# Side-chain changes in a minibinder against a clostridial Immunity protein 30 domain

The target was an Immunity protein 30 domain-containing protein from *Clostridium*.

Target sequence: MTKNEVLDMLRSKVGHDDFEYIQEEMVSEIEQCENQFDFIEPILKLMEDNPDADFGVPGALTHFIENFSHKGYEELLLQSVRCKPTAHNVWLLHRAWNDANDPMHDEYENLAEYLKSMSNLSEDVKSQLEMF

Starting minibinder: MEEFTEEDKKFAKKILKIKKQYDLSTVKGVKDFLLDGVFLLNRSKASELMRELLKEFVKEVQKIIKENKNPMKPVEVALSEFFEKLAKLQ

The two are predicted to dock like this:
């Protein structure tokens, strides 16, 4: 499948009963691609665009993007959270923060503290920030 | 109520299913597991009894991690006891 075909399949199936299975299938397709890293930003965007959807805890897409930990994923995650904080990407930020030895740990913590100072966050985002 | 509900059994089953997705031999893996457990609890219909059980477990493990230079042996014991409790609900 092409990159666009994979992303279109994911977009069409968000919120459907079989979405957990579709995530697994699409990750399998992505893993056969040469430029797997190029899927991280569109996957984060899919999560931003569907803040109330269940992507799993974790889920196949989350496992896939976290395979790129310390390989550039975290910069894209920080960008996603800065652009549109949601309960899901704040939860991803907390997972990254859980590694106290990560050289970017202070950046995750600083972003979480900045978000806590904001007055216009939804209750589910505030709830995620309290878990830090 | 002093009894675990069917929703509590569903939550416990979900926790027991997902635990293999974590490296519970590491502090990060345990922290990720605790975080995701609370996230699942907040989306569940679990009773107040189950919520208190998870809350006390999370506090216990967080305290062990914070207070010990080498926390993984006592964390392993706490995890084993918690998983045994959840397995009894099945």

All structures and outcomes described here were computed, and none was tested experimentally.

## Step 1. Positions 21, 32 and 38

The binder received tryptophan in place of Gln21, serine in place of Asp32 and isoleucine in place of Val38. It greatly underperformed the starting baseline in silico and could not be placed reliably. Gln21, in helix 1, had hydrogen-bonded to target His63. In helix 2, Asp32 had hydrogen-bonded to target Asn98 and Val38 had touched target Met131.

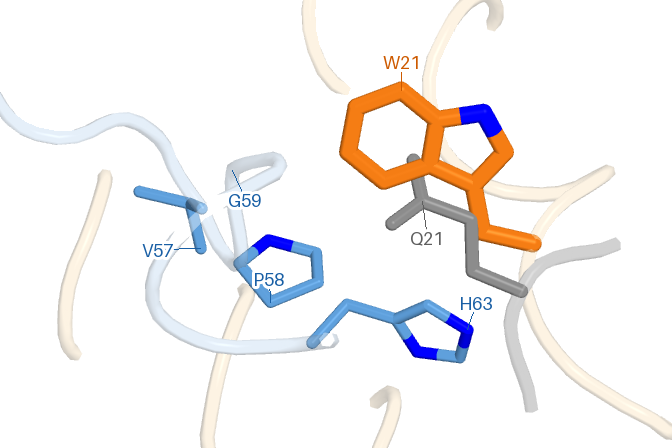
Tryptophan in place of Gln21 near target Pro58 and His63, with the old side chain gray, the new one orange and target residues blue. Each close-up shows one of several predicted models, with close polar atoms joined by dashes; the discussion ignores those that don't recur across predictions.

## Step 2. Positions 28, 32 and 66

Leucines in place of binder Lys28 and Asp32, with serine in place of Lys66, were computed to be highly unfavorable. No dependable complex emerged. Lys28, in helix 2, had hydrogen-bonded to the backbone of target Arg95, and leucine can replace neither that bond nor Asp32's. Lys66, in helix 3, had lacked stable contacts.

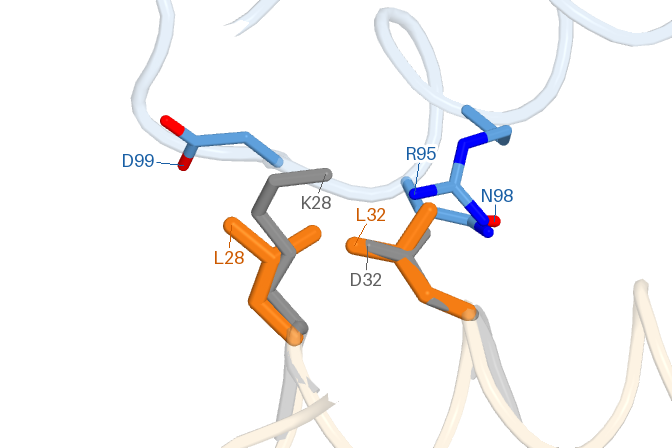
Leucines in place of Lys28 and Asp32, overlaid on the earlier pose near target Arg95, Asn98 and Asp99.

## Step 3. Position 32

With arginine in place of Asp32, the binder was far less likely to bind, by the model. Its position on the target became uncertain. A long cation was probably ill-suited to a site beside target Asn98 and the positively charged Arg95.

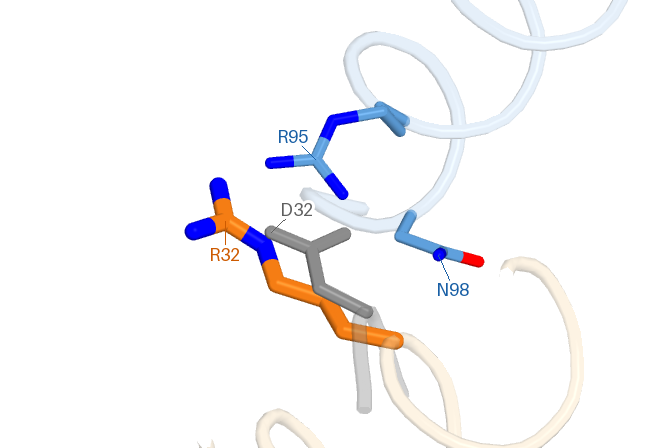
Arginine in place of Asp32, with target Arg95 and Asn98.

## Step 4. Position 42

Methionine in place of Asn42, in binder helix 2, was computed to be roughly neutral, and the baseline stood. Methionine reached target Ser127, where asparagine had made no lasting contact, while binder Gln21 lost its hold on target Pro58 and His63. These effects may have cancelled, or both may have been minor.

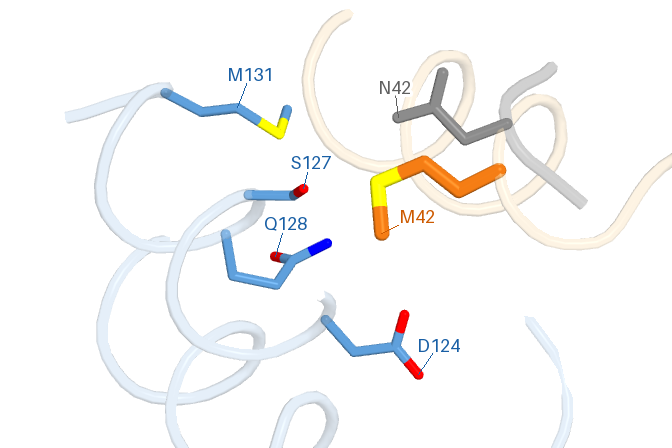
Methionine in place of Asn42, with target Ser127, Gln128 and Met131.

## Step 5. Positions 31, 35 and 39

Helix 2 took asparagine in place of Lys31, tyrosine in place of Leu35 and tryptophan in place of Phe39. Predicted binding was much weaker, with no reliable placement. Lys31 had rested against target Asn98. Leu35 had nestled among target Trp91, His94, Arg95 and Met131, and Phe39 among Val57, Trp91 and Gln128. Larger rings may have crowded this hydrophobic center, although no change was isolated.

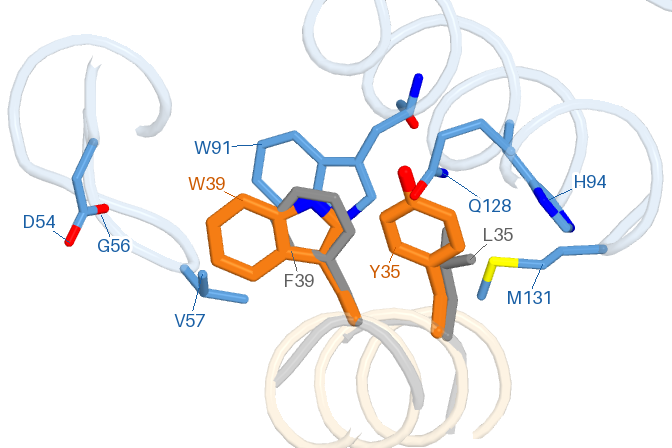
Tyrosine and tryptophan in place of Leu35 and Phe39, overlaid on the earlier pose near target Val57, Trp91, His94 and Met131.

## Step 6. Positions 31, 42 and 69

A binder with leucine in place of Lys31, lysine in place of Asn42 and glutamate in place of Lys69 outperformed the baseline in silico and replaced it. Leu31 preserved the contact with target Asn98, and Lys42 added a hydrogen bond to target Ser127. Loop position 69 stayed uninvolved, and Gln21 slipped from target Pro58. The new bond plausibly helped, but the credit could not be divided.

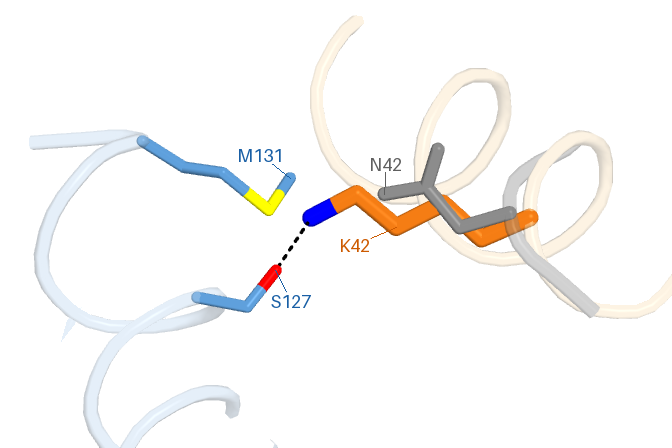
Lysine in place of Asn42, with target Ser127 and Met131.

## Step 7. Position 53

Glutamate in place of binder Leu53 performed much like the baseline in silico and was not kept. Neither side chain engaged the target from this helix 3 site, which probably explained the tolerance. Elsewhere, Asp32 gained contact with target Arg95.

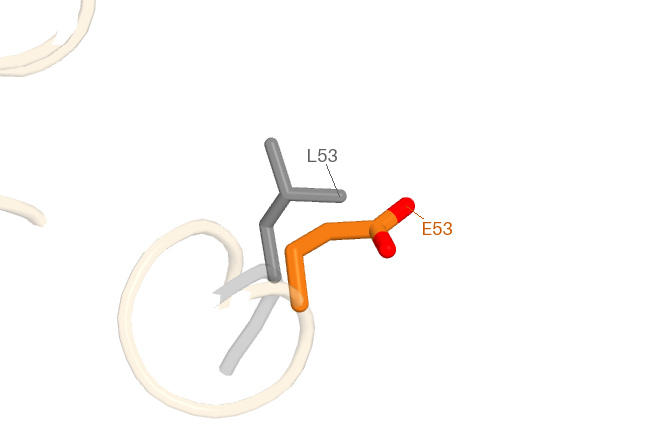
Glutamate in place of Leu53, with no target residue close enough to draw.

## Step 8. Position 21

Predicted binding was essentially unchanged with glutamate in place of binder Gln21, so glutamine stayed. The hydrogen bond to target His63 faded to a glancing contact, while the backbone of binder Leu31 gained one to target Asn98. As in step 4, the His63 bond appeared dispensable.

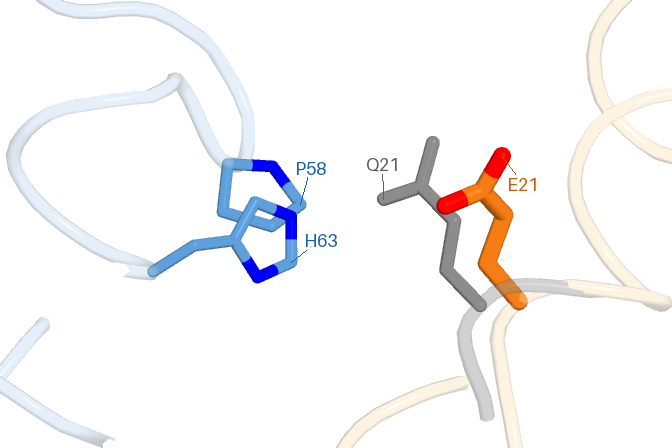
Glutamate in place of Gln21, with target Pro58 and His63.

## Step 9. Positions 28, 31 and 39

Serine in place of Lys28, histidine in place of Leu31 and leucine in place of Phe39 left the binder far less likely to bind, by the model. No trustworthy pose remained. Serine probably could not reach the target's Arg95 backbone, and leucine offers less surface to target Val57 and Trp91, but any of the changes could have been responsible.

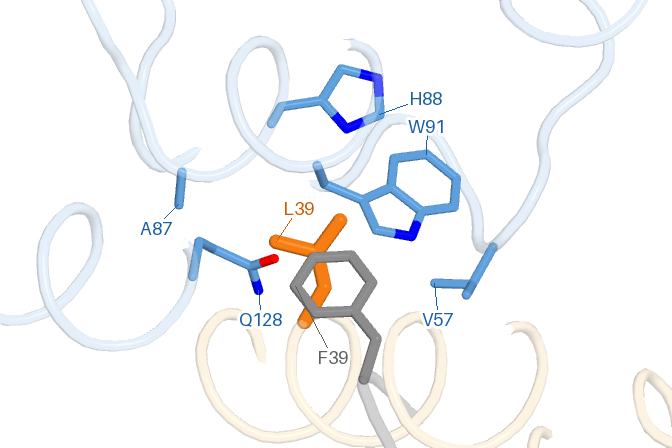
Leucine in place of Phe39, with target Val57, His88 and Trp91.

## Step 10. Positions 21, 22 and 32

The binder was given leucine in place of Gln21, methionine in place of Tyr22 and glutamate in place of Asp32. The combination was computed to be strongly unfavorable and yielded no convincing complex. Tyr22, in a loop, had only grazed target Val57, Pro58 and Arg95. Suspicion fell on position 32, where even a charge-preserving extension might disturb the bond to target Asn98.

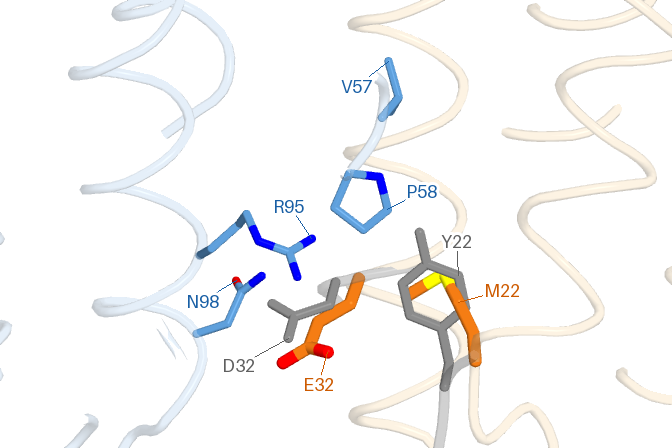
Glutamate in place of Asp32 and methionine in place of Tyr22, with target Val57, Pro58, Arg95 and Asn98.

## Step 11. Position 22

With glutamate in place of Tyr22, the binder was predicted to bind more tightly and became the baseline. A marginally engaged ring gave way to a salt bridge with target Arg95, the likeliest source of the gain. Binder Ile18, Gln21 and Asp32 also settled against target Val57, Pro58 and Arg95, respectively, while Asp36 lost its hydrogen bond and contact with target Trp91.

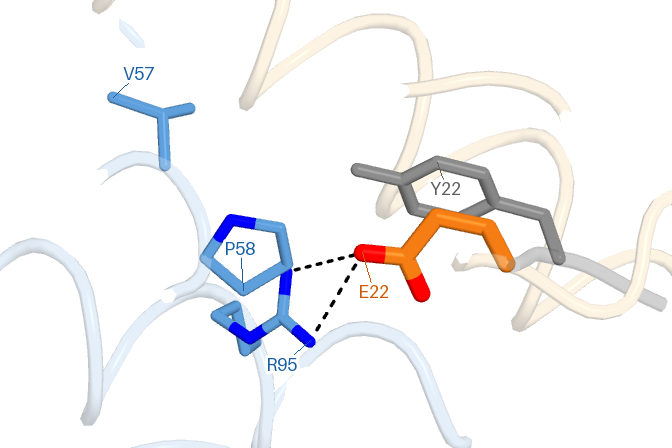
Glutamate in place of Tyr22, with target Val57, Pro58 and Arg95.

## Step 12. Positions 28, 31 and 43

Glutamate in place of Lys28, with lysines in place of Leu31 and Arg43, underperformed the baseline in silico by a wide margin. Binder Glu28 lost the bond to the target's Arg95 backbone and brought a negative charge close to target Asp99. That repulsion was a plausible cause, since Lys31 still touched target Asn98 and Lys43, in helix 2, kept the salt bridge to target Asp54.

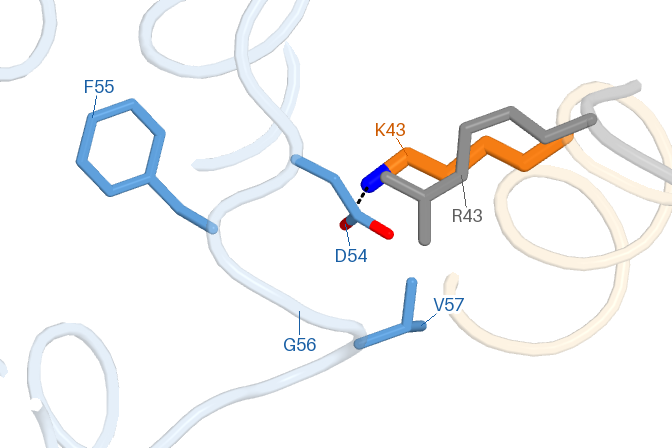
Lysine in place of Arg43, with target Asp54 and Val57.

## Step 13. Position 28

Arginine in place of binder Lys28 was computed to be unfavorable and was discarded. It retained the backbone bond to target Arg95 and the contacts with Asn98 and Asp99, even adding a salt bridge to Asp99. The contacts did not explain the decline.

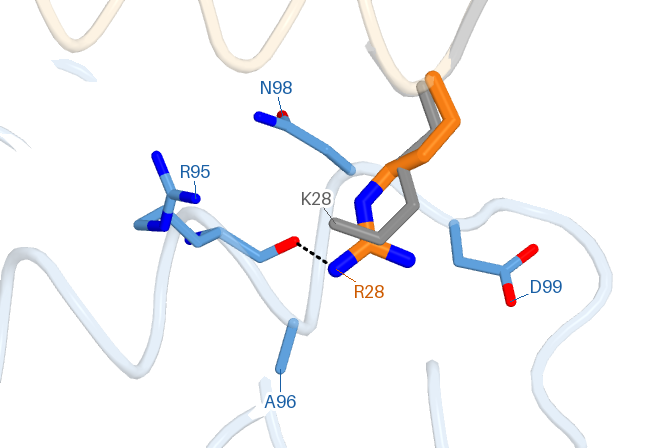
Arginine in place of Lys28, with target Arg95, Asn98 and Asp99.

## Step 14. Position 32

Glutamine in place of binder Asp32 was predicted to bind much more weakly. It still hydrogen-bonded to target Asn98 and gained a bond to the Arg95 backbone. However, binder Lys28 lost its own bond to that backbone and its contact with Asn98, forming a salt bridge with target Asp99 instead, and Ile18 left target Val57. The longer side chain seemed to displace its neighbor.

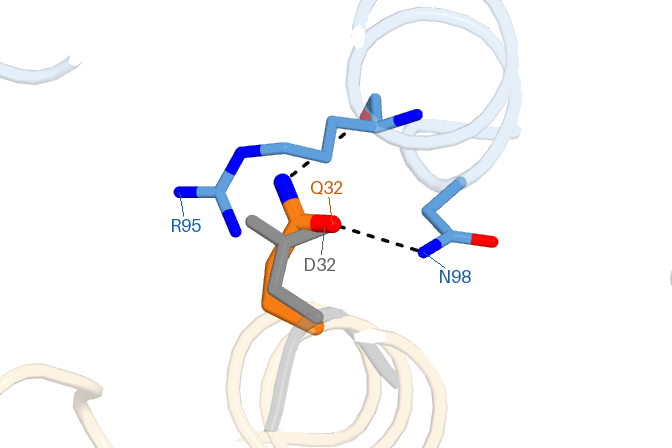
Glutamine in place of Asp32, with target Arg95 and Asn98.

## Step 15. Position 28

By the model, histidine in place of binder Lys28 made binding far less likely. The ring still lay against target Asn98 and Asp99 but missed the Arg95 backbone. Shorter and mostly uncharged, histidine was apparently a poor substitute for lysine's flexible amine.

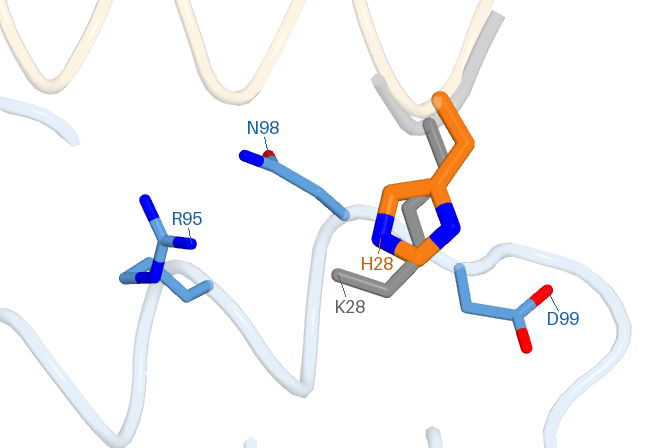
Histidine in place of Lys28, with target Arg95, Asn98 and Asp99.

## Step 16. Position 32

Glutamate in place of binder Asp32, this time alone, greatly underperformed the baseline in silico. It touched target Arg95 and Asn98 but lacked the hydrogen bond to Asn98. Lys28 again lost its backbone bond, while Ile18 and Leu35 parted from target Val57 and Trp91, respectively. With charge conserved, the extra length was the probable cause.

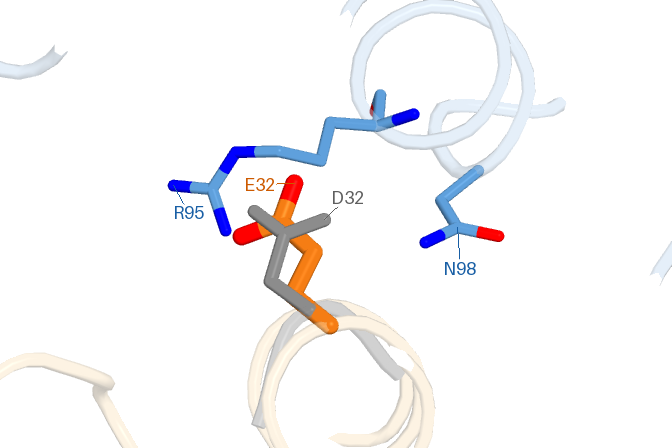
Glutamate in place of Asp32, with target Arg95 and Asn98.

## The final design and the target's preferences

The best design was that of step 11, carrying Glu22, Leu31, Lys42 and Glu69. It far outperformed the starting binder in silico, with a confidently predicted interface.

Final sequence: MEEFTEEDKKFAKKILKIKKQEDLSTVKGVLDFLLDGVFLLKRSKASELMRELLKEFVKEVQKIIKENENPMKPVEVALSEFFEKLAKLQ

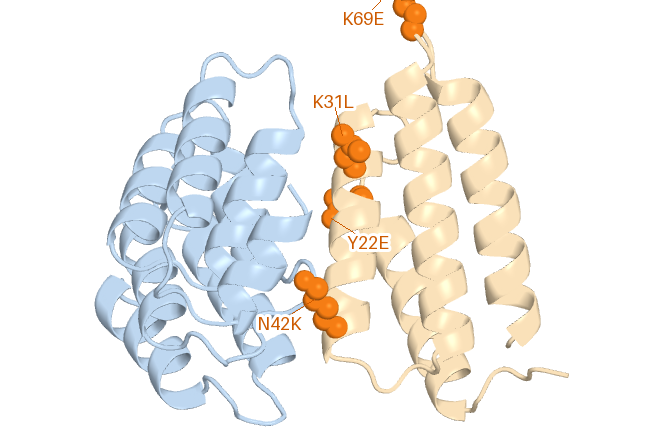
The final complex, with the target pale blue, the binder pale orange and side chains differing from the start as orange spheres.

The predictions favored an interface carried by binder helix 2. Its hydrophobic Leu35, Val38 and Phe39 covered the target surface formed by Val57, Trp91, His94 and Met131. Changes to these binder residues fared badly, though they were only tried in combinations.

Around this center, the model favored acidic binder residues at 22 and 36, paired with target Arg95, and a basic residue at 43, opposite target Asp54. Lys42, bonded to target Ser127, and Leu31, against Asn98, belonged to a favorable combination. Binder positions 21 and 53 tolerated glutamate.

The clearest predicted preferences were for a short aspartate at binder position 32, bonded to target Asn98, and lysine at 28, reaching the Arg95 backbone. The predictions argued against longer side chains at 32, against histidine or arginine at 28, and, less directly, against an acid facing target Asp99. At these positions, neither conserving the charge nor adding a contact was enough to preserve predicted binding.